# Designing a minibinder against a Cse2 family protein

The target is a CRISPR-associated protein of the Cse2 family, from Methylocystaceae.

Target sequence: MTQDSDHASAESFDRAGAAYLWWRDITGAEGGKTRGGRDRAALARLRRAAPQEAMTEEATLRLFRALRYRNPARLPRVATLATVLATIRKNNSKQKFARQIGRRNFSAEESAALKPARFRHLLDAGTDDELATAFRRAIAIVGDEANVRDVARCLLFFENEDVRRRLIFDYYAAGDDDAAQS

Starting binder: HSSFSSSFSADLREKFWSLYQRYQAAMSGGSRSRGRRRRDDSEDSEDFEELEQAFLELLDEVLEALDDQ

Co-folded model of the target and the binder:
Amino acid sequence: MTQDSDHASAESFDRAGAAYLWWRDITGAEGGKTRGGRDRAALARLRRAAPQEAMTEEATLRLFRALRYRNPARLPRVATLATVLATIRKNNSKQKFARQIGRRNFSAEESAALKPARFRHLLDAGTDDELATAFRRAIAIVGDEANVRDVARCLLFFENEDVRRRLIFDYYAAGDDDAAQS
Amino acid sequence: HSSFSSSFSADLREKFWSLYQRYQAAMSGGSRSRGRRRRDDSEDSEDFEELEQAFLELLDEVLEALDDQ
Repeated sequence: MTQDSDHASAESFDRAGAAYLWWRDITGAEGGKTRGGRDRAALARLRRAAPQEAMTEEATLRLFRALRYRNPARLPRVATLATVLATIRKNNSKQKFARQIGRRNFSAEESAALKPARFRHLLDAGTDDELATAFRRAIAIVGDEANVRDVARCLLFFENEDVRRRLIFDYYAAGDDDAAQS
Repeated sequence: HSSFSSSFSADLREKFWSLYQRYQAAMSGGSRSRGRRRRDDSEDSEDFEELEQAFLELLDEVLEALDDQ
């Protein structure tokens, strides 16, 4: 048995929401309680860091605790999350992240902000470095504005098949009965 | 990089990597433990729990020290 207590806790605790609150506080966005210069310096370092470098940043360690993780094996993905969220300058809670970077509607094949080849690379990320790079690029393409909570959910649960299936569904706008017929 | 606290951070990074590597070794030894089933009963369980607790204590030490700066 190698399933840890962090796995069970994920089902009863809103980790994506906790990541949003951390982002709010470190950036000062949306009424967050920033620690001023210390947090501005931490953001600058996170924005430049690879996930491995971020694993021992104070801000990353605070995020690990805010997520209520206990298992140190979770820390590389938490570092990845910190480096990605640090690049989001404005929260966009109006749509899921994959909808924002994907097609405008199912029939608009060339409309995606993140081109399909890049999206496939994102899905195929095999290391935390690759994952951080892919998400940072996707966020930059949409102007550093993203759904913080949804980005966190996607990163923290990236290997979950339901999460991966929803990313694909949203990116291709497969559930939109759009008004393009009108 | 975090150079202004590097001597303090370097010590804590070394402790962190030591604990992290021990934890990963314990997880990899799980396949060896499967071959030696009696190790799963107490030693593997105690190793994981001890390593988690040590990691959480180190993390609290790091955060407390940084708050004092």

None of these binders has been made or tested, so every structure and binding effect here is a prediction.

## 1. Y20S and F55I

What happens when two aromatic residues of the starting binder, one on each helix, shrink through Y20S and F55I?

Result: Predicted affinity is lower. Binder Y20 originally rests against target M55, P72 and P76, and binder F55 against target F64 and P72. The candidate cannot be placed on the target with confidence. The rings probably cover this nonpolar patch better than smaller side chains do, though neither swap is tested alone. The starting design remains the template, the best design so far and the basis for the next candidate.

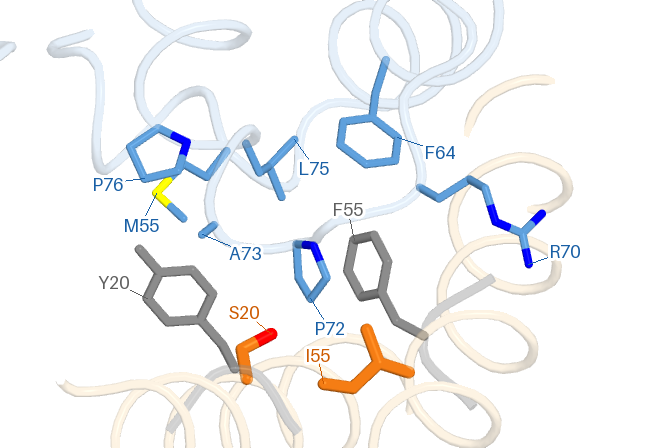
Y20S and F55I are laid onto the earlier pose near target M55, F64, P72 and P76, with old side chains gray, new ones orange and target residues blue. The close-ups each come from a single predicted structure, whose polar contacts are dashed; the text follows the consensus of the predictions, so the two can differ.

## 2. F4W and M27V

How does the binder respond to F4W in its N-terminal loop and M27V in helix 1?

Result: The pair is predicted to be neutral. Binder F4 has no consistent partner, whereas W4 reaches target T56. Binder M27 only grazes target A73, and V27 loses that touch. These small changes bring no net benefit, and neither is kept.

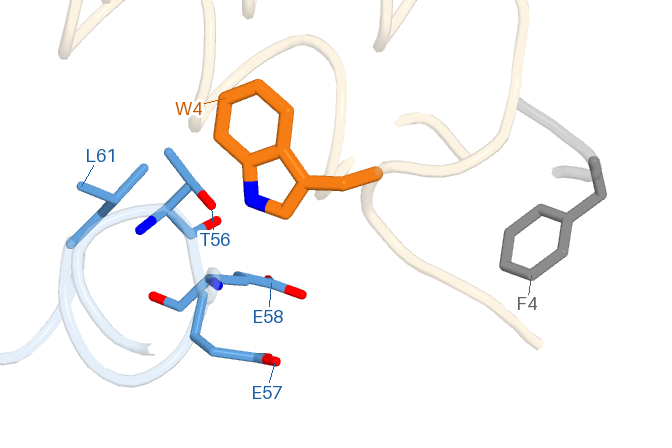
F4W is shown near target T56, E57 and E58, with the old binder laid onto the new pose.

## 3. F16A, Y23K, F55H and Q69W

What follows from F16A and Y23K in helix 1, F55H in helix 2 and Q69W at the binder's C-terminus?

Result: The combination is predicted to be deleterious. In the template, binder F16 lies against target T56 and L75, binder Y23 hydrogen-bonds to target N71, and binder F55 covers target F64 and P72. Binder Q69 just brushes target R38. No reliable binding arrangement emerges for the candidate, plausibly because large aromatic side chains give way to small or polar ones. The template stands.

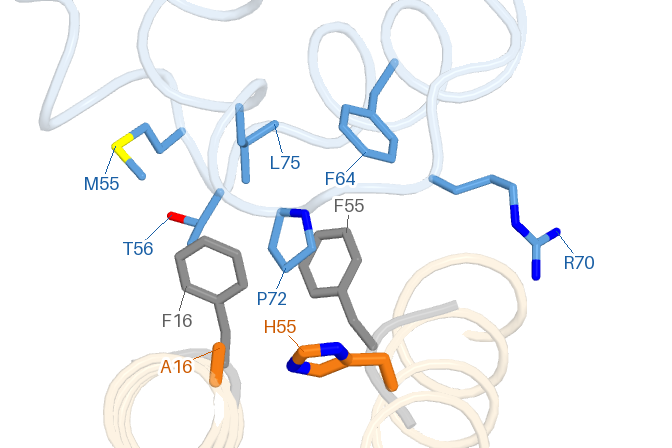
F55H and F16A are laid onto the earlier pose beside target T56, F64, P72 and L75.

## 4. Y20L and D67E

Suppose helix 1 takes Y20L and helix 2 takes D67E. What would you expect?

Result: Predicted affinity is lower, and both swaps are dropped. The template sets binder Y20 against target M55, P72 and P76, and binder D67 forms a salt bridge with target R62 close to the like-charged target E58. The candidate's placement is too uncertain to assign contacts. Both serine and leucine at binder position 20 accompany a loss, suggesting that the broad ring matters, although each comes with another swap.

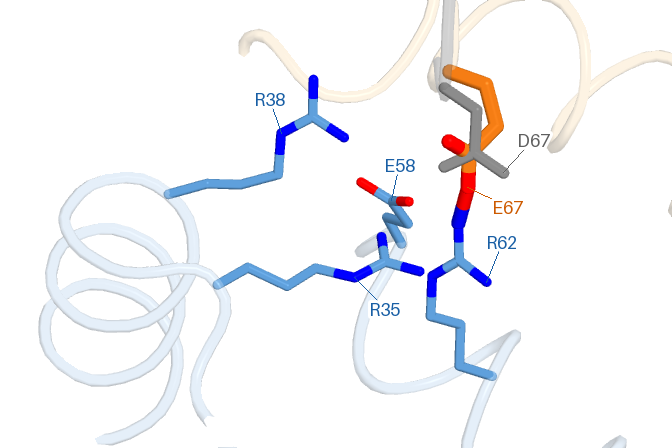
D67E is shown with target R35, R38, E58 and R62.

## 5. Y23F and L56N

Y23F removes a hydroxyl from helix 1, while L56N puts an amide on helix 2. What is the effect?

Result: Predicted affinity is much higher. Binder F23 gives up the tyrosine's hydrogen bond to target N71 but lies against target N71, P72 and now A73. Binder N56 keeps the leucine's contact with target R70 and adds a hydrogen bond to its backbone.

Nearby, binder E52 trades its salt bridge with target R70 for a hydrogen bond to the backbone of target N71, and binder M27 settles against target A73. A closer fit to this target loop may explain the gain, but the credit belongs to the pair. This candidate becomes the template.

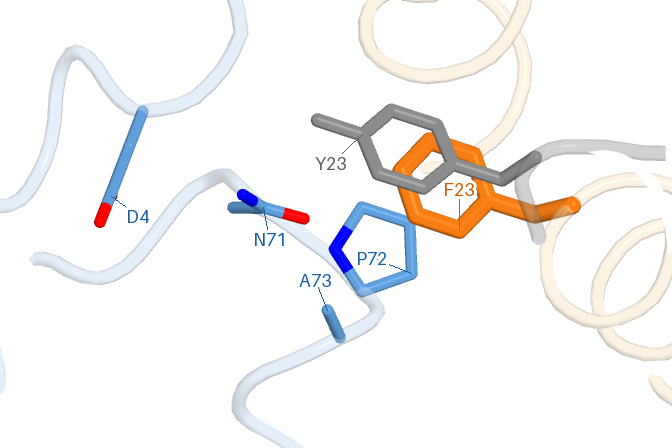
Y23F is shown beside target N71, P72 and A73.

## 6. S5K and N56E

What do two new charges do, S5K in the binder's loop and N56E in helix 2?

Result: Together they are predicted to be deleterious. Binder E56 forms a salt bridge with target R70 in place of the asparagine's bond to the backbone, and binder E52 loses its bond to target N71. Binder K5 drops the serine's faint contacts, and binder L59 leaves target R65. The salt bridge apparently cannot repay these losses, so the template is unchanged.

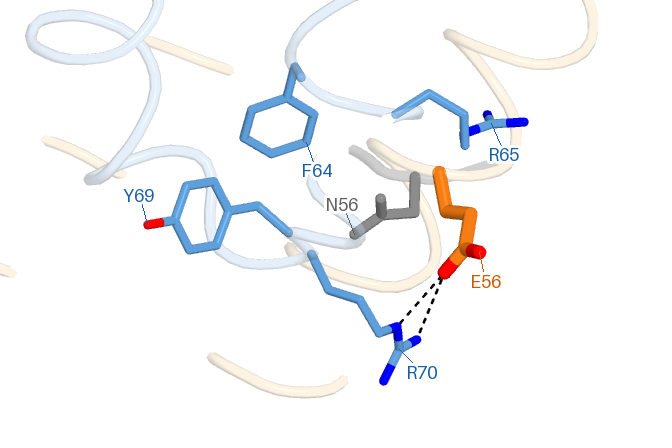
N56E is shown among target F64, R65, Y69 and R70.

## 7. N56F and V62S

How does helix 2 fare with a ring added by N56F and a hydroxyl added by V62S?

Result: Predicted affinity is lower. Binder F56 meets target F64 and R70, but its side chain cannot make the asparagine's hydrogen bond. Binder S62 loses the valine's light touch on target L61. Contacts shift elsewhere too: binder W17 gains target Q52, while binder F16 leaves target T56 and L75. The bulky ring may change how the binder sits. Neither swap is kept.

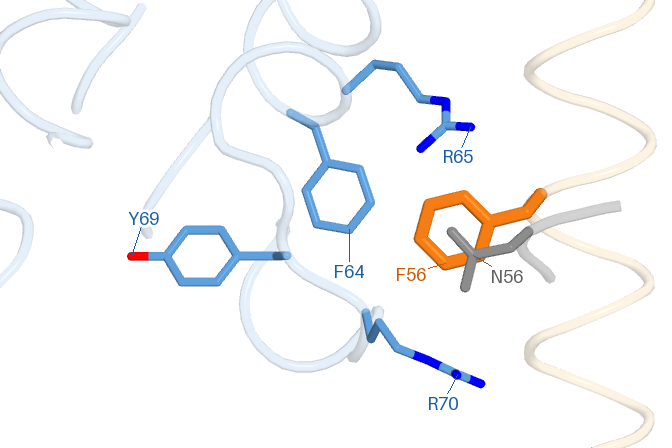
N56F is shown near target F64 and R70.

## 8. E52D and V62M

What if one helix 2 side chain gets shorter, through E52D, and another longer, through V62M?

Result: The pair is predicted to be deleterious. Binder E52 spans target R70, N71 and P72 and bonds to the N71 backbone, whereas D52 contacts only target R70. Binder M62 sits more fully against target L61 than valine does. Aspartate's shorter reach is a plausible cause, though methionine could carry its own cost. The template stays.

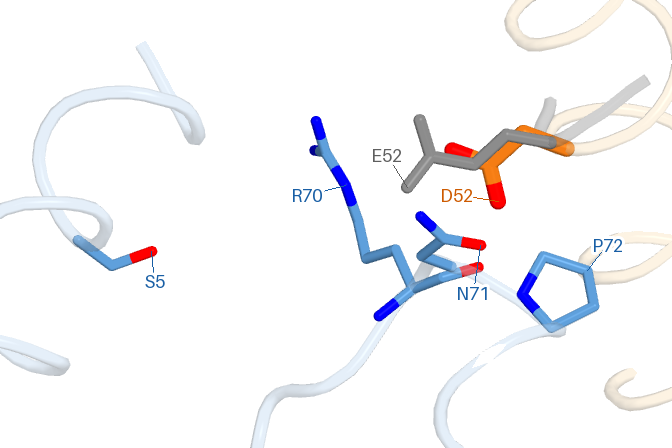
E52D is shown beside target R70, N71 and P72.

## 9. F48V and N56A

What comes of trimming helix 2 with F48V and N56A?

Result: This candidate's predicted affinity is lower, and it is set aside. Binder position 48 has no lasting target contact with either residue. Binder A56 loses both the packing and the hydrogen bond at target R70, and the bond from binder E52 to target N71 goes too. Glutamate, phenylalanine and alanine at binder position 56 all accompany losses, which points to the value of the small amide without isolating it.

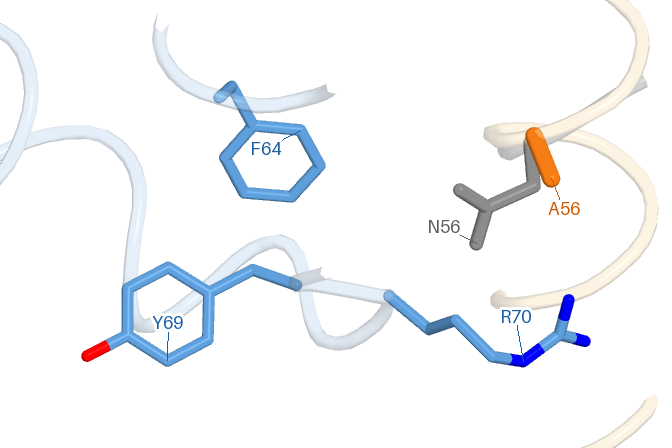
N56A is shown with target F64, Y69 and R70.

## 10. F16Y and L63I

What is the effect of two conservative swaps, F16Y in helix 1 and L63I in helix 2?

Result: They are predicted to be deleterious. Binder Y16 retains contact with target T56, L61 and L75 and adds a hydrogen bond to the backbone of target M55. Binder I63, however, only skims target R62 and R65, where leucine fits closely. Lost packing may outweigh the new bond, or the hydroxyl may be costly to bury. The template keeps F16 and L63.

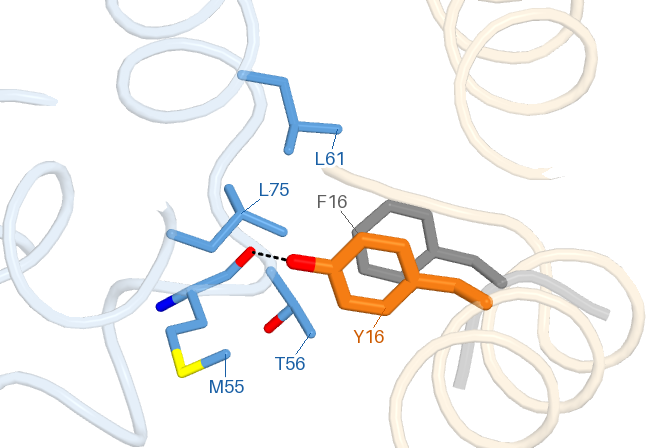
F16Y is shown among target M55, T56, L61 and L75.

## 11. S6G and L66A

How does the binder take S6G in its loop and L66A near the end of helix 2?

Result: Predicted affinity is higher. Binder A66 still contacts target E58, and its backbone now hydrogen-bonds to target R38. Binder position 6 has no stable partner before or after. The smaller alanine may let the helix end approach the arginine, though glycine's flexibility could also contribute. Binder F16 loses target L61 and binder L59 loses target R65, yet both swaps enter the template.

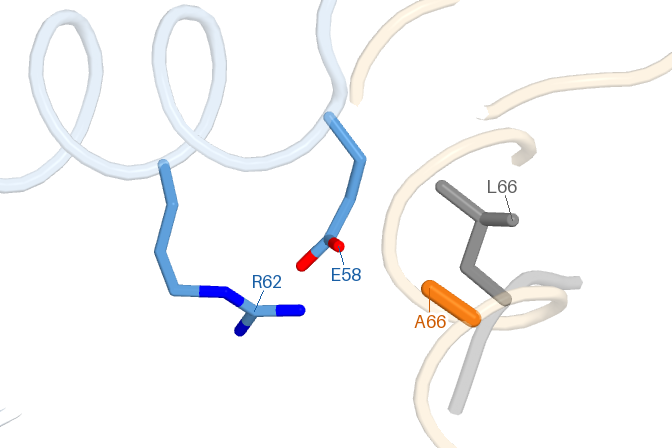
L66A is shown near target E58 and R62.

## 12. S5N, S7Q, F8L and L59V

What happens when the binder's loop takes S5N, S7Q and F8L, along with L59V in helix 2?

Result: The set is predicted to be beneficial. Binder S5 only grazes target T56, but the backbone of N5 hydrogen-bonds to target R45. Binder position 7 moves from target E57 and E58 to target R45, and binder G6 forms a backbone-to-backbone bond with target E58. Binder L8 keeps target T56 while releasing L61, and binder V59 keeps target L61 while releasing F64.

The loop seems better anchored through its backbone, although no single swap can claim the gain. All four pass into the template.

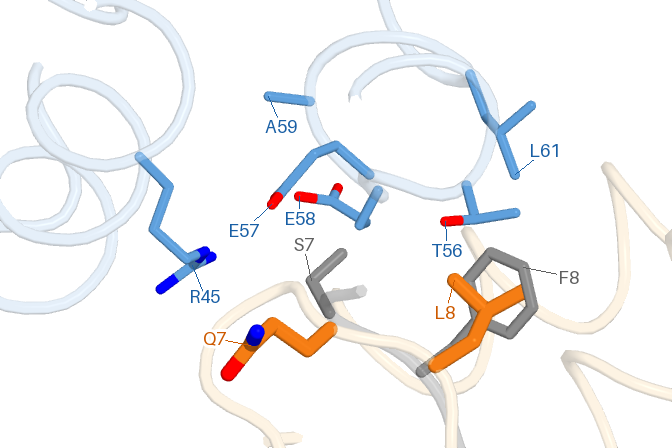
F8L and S7Q are shown with target R45, T56, E57, E58 and L61.

## 13. F4P and R13L

What do you expect from F4P in the loop and R13L in helix 1?

Result: Predicted affinity is about the same. Binder position 4 leaves target E58 and only brushes target R38, while binder L13 rests more firmly on target T56 than arginine does. Binder W17 loses target Q52, and binder A66 loses its bond to target R38. Gains and losses may cancel, and the template is retained.

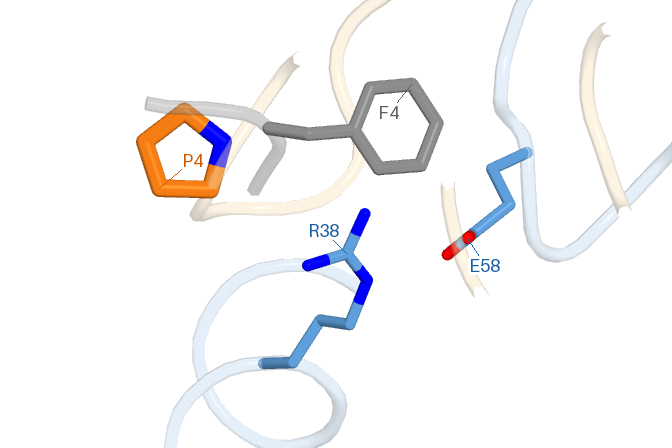
F4P is shown near target R38 and E58.

## 14. F4P, R13L, Q24I and Q53D

And if F4P and R13L come with Q24I in helix 1 and Q53D in helix 2?

Result: The four swaps are predicted to be neutral. Binder P4 and L13 behave as before. Binder I24 reaches target A73, which glutamine does not, and binder D53 replaces a hydrogen bond to target R70 with a salt bridge. Binder E52 also pairs with that arginine but loses its bond to target N71. Added charge pairing again brings no net gain, and nothing is carried forward.

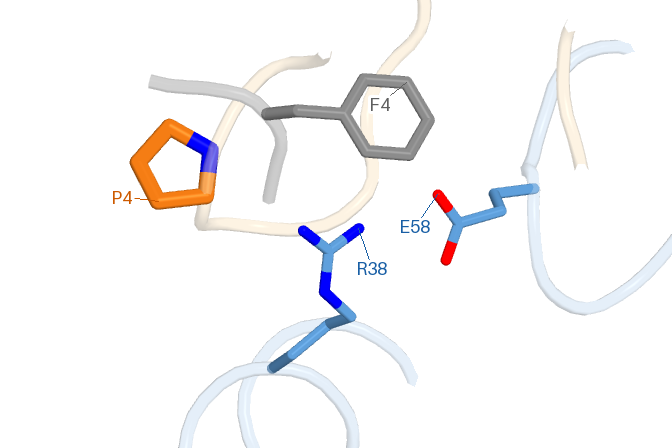
F4P is shown in this candidate beside target R38 and E58.

## 15. N5T, F23L, E52R and L63M

How do N5T in the loop, F23L in helix 1, and E52R and L63M in helix 2 play out?

Result: Predicted affinity is lower. Binder T5 preserves the backbone bond to target R45. Binder L23 keeps target P72 but loses N71, and binder R52 leaves target R70 and N71 for P72, perhaps repelled by the target arginine. Binder M63 holds target R62 and R65 but loses E58 and L61. Thinner contact in both regions may explain the decline. The template stands.

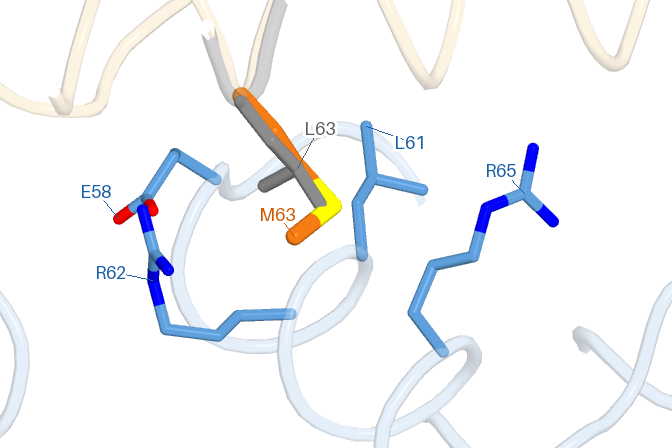
L63M is shown among target E58, L61, R62 and R65.

## 16. E43A and E52Q

What does removing two negative charges from helix 2, by E43A and E52Q, do?

Result: The change is predicted to be neutral and is not adopted. Binder position 43 has no regular target partner either way. Binder Q52 loses the bond to target N71 but stays against target R70 and adds P72. Glutamine matches glutamate in length, so size may matter more here than negative charge or that particular bond.

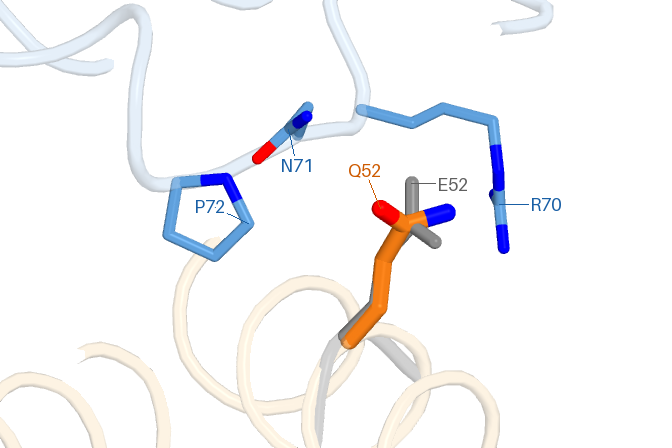
E52Q is shown with target R70, N71 and P72.

## 17. F4P and E52Q

What if E52Q is paired with the loop swap F4P?

Result: Predicted affinity is essentially unchanged, as is the template. Binder Q52 again trades the bond to target N71 for contact with P72, and binder P4 gives up target E58 for a light touch on R38. Binder L63 loses target E58, and binder A66 loses its bond to target R38, so these contacts appear dispensable in this setting.

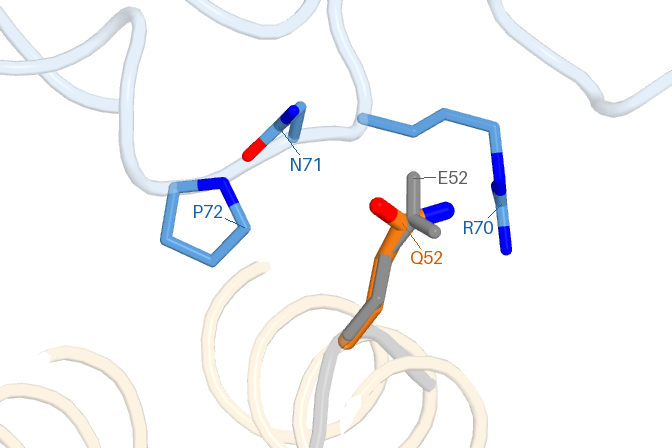
E52Q is shown in this candidate near target R70, N71 and P72.

## 18. S9L and E52Q

How does E52Q fare alongside a different loop swap, S9L?

Result: This pairing is predicted to be deleterious and is dropped. Binder Q52 lies against target R70, N71 and P72 without the glutamate's hydrogen bond. Neither S9 nor L9 of the binder holds a target contact, yet binder N5 and Q7 let go of target R45, and binder G6 loses its bond to target E58. Since the other E52Q candidates are neutral, S9L is the likelier cause, perhaps through a change in loop shape.

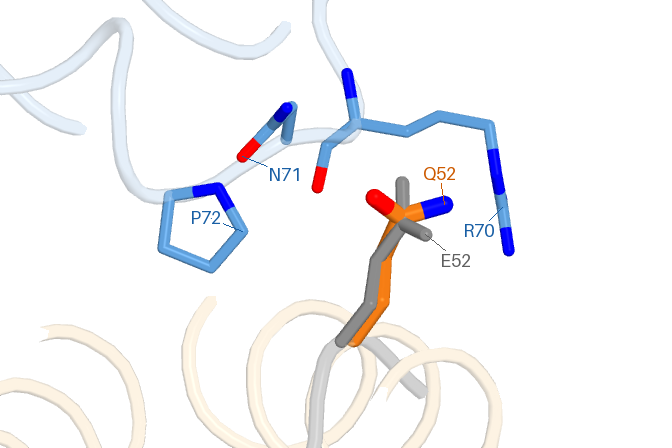
E52Q is shown alongside target R70, N71 and P72.

## The best design and what this target wants

Candidate 12 is the best overall, with much higher predicted affinity than the start. It carries S5N, S6G, S7Q, F8L, Y23F, L56N, L59V and L66A.

Final binder: HSSFNGQLSADLREKFWSLYQRFQAAMSGGSRSRGRRRRDDSEDSEDFEELEQAFNELVDEVLEAADDQ

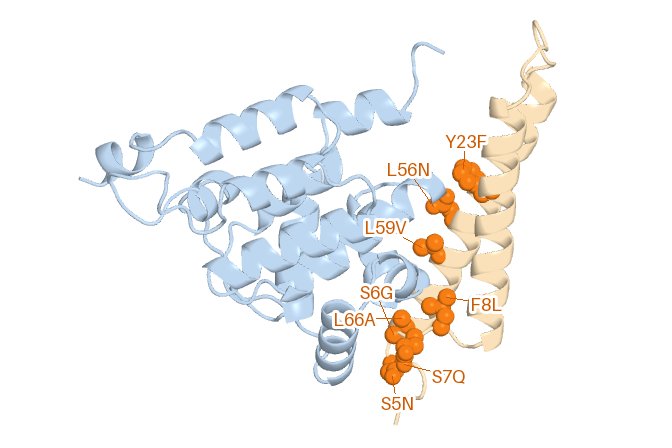
The whole final complex is shown with the target pale blue, the binder pale orange and side chains that differ from the start as orange spheres.

The predictions favor an aromatic core, with binder F16, W17, Y20, F23 and F55 covering the target surface around M55, T56, F64, P72 and L75. At the target's R70 and N71 loop, they favor asparagine at binder position 56, bonding to the backbone, and a side chain of glutamate or glutamine length at binder position 52.

Further along helix 2, the favored design sets nonpolar binder V59, V62, L63 and a small A66 around target E58 and L61. Acidic binder D60 and D67 pair with target R65 and R62, respectively. Binder loop residues 5 to 8 add backbone hydrogen bonds and packing at target R45, T56 and E58, while binder position 4 appears tolerant of change.

The predictions argue against replacing the core rings with smaller or polar groups, replacing binder N56 or L63, putting aspartate or arginine at binder position 52, or putting leucine at binder position 9. They show no net reward for extra salt bridges to target R70. Because every candidate combines swaps, each of these preferences remains an inference.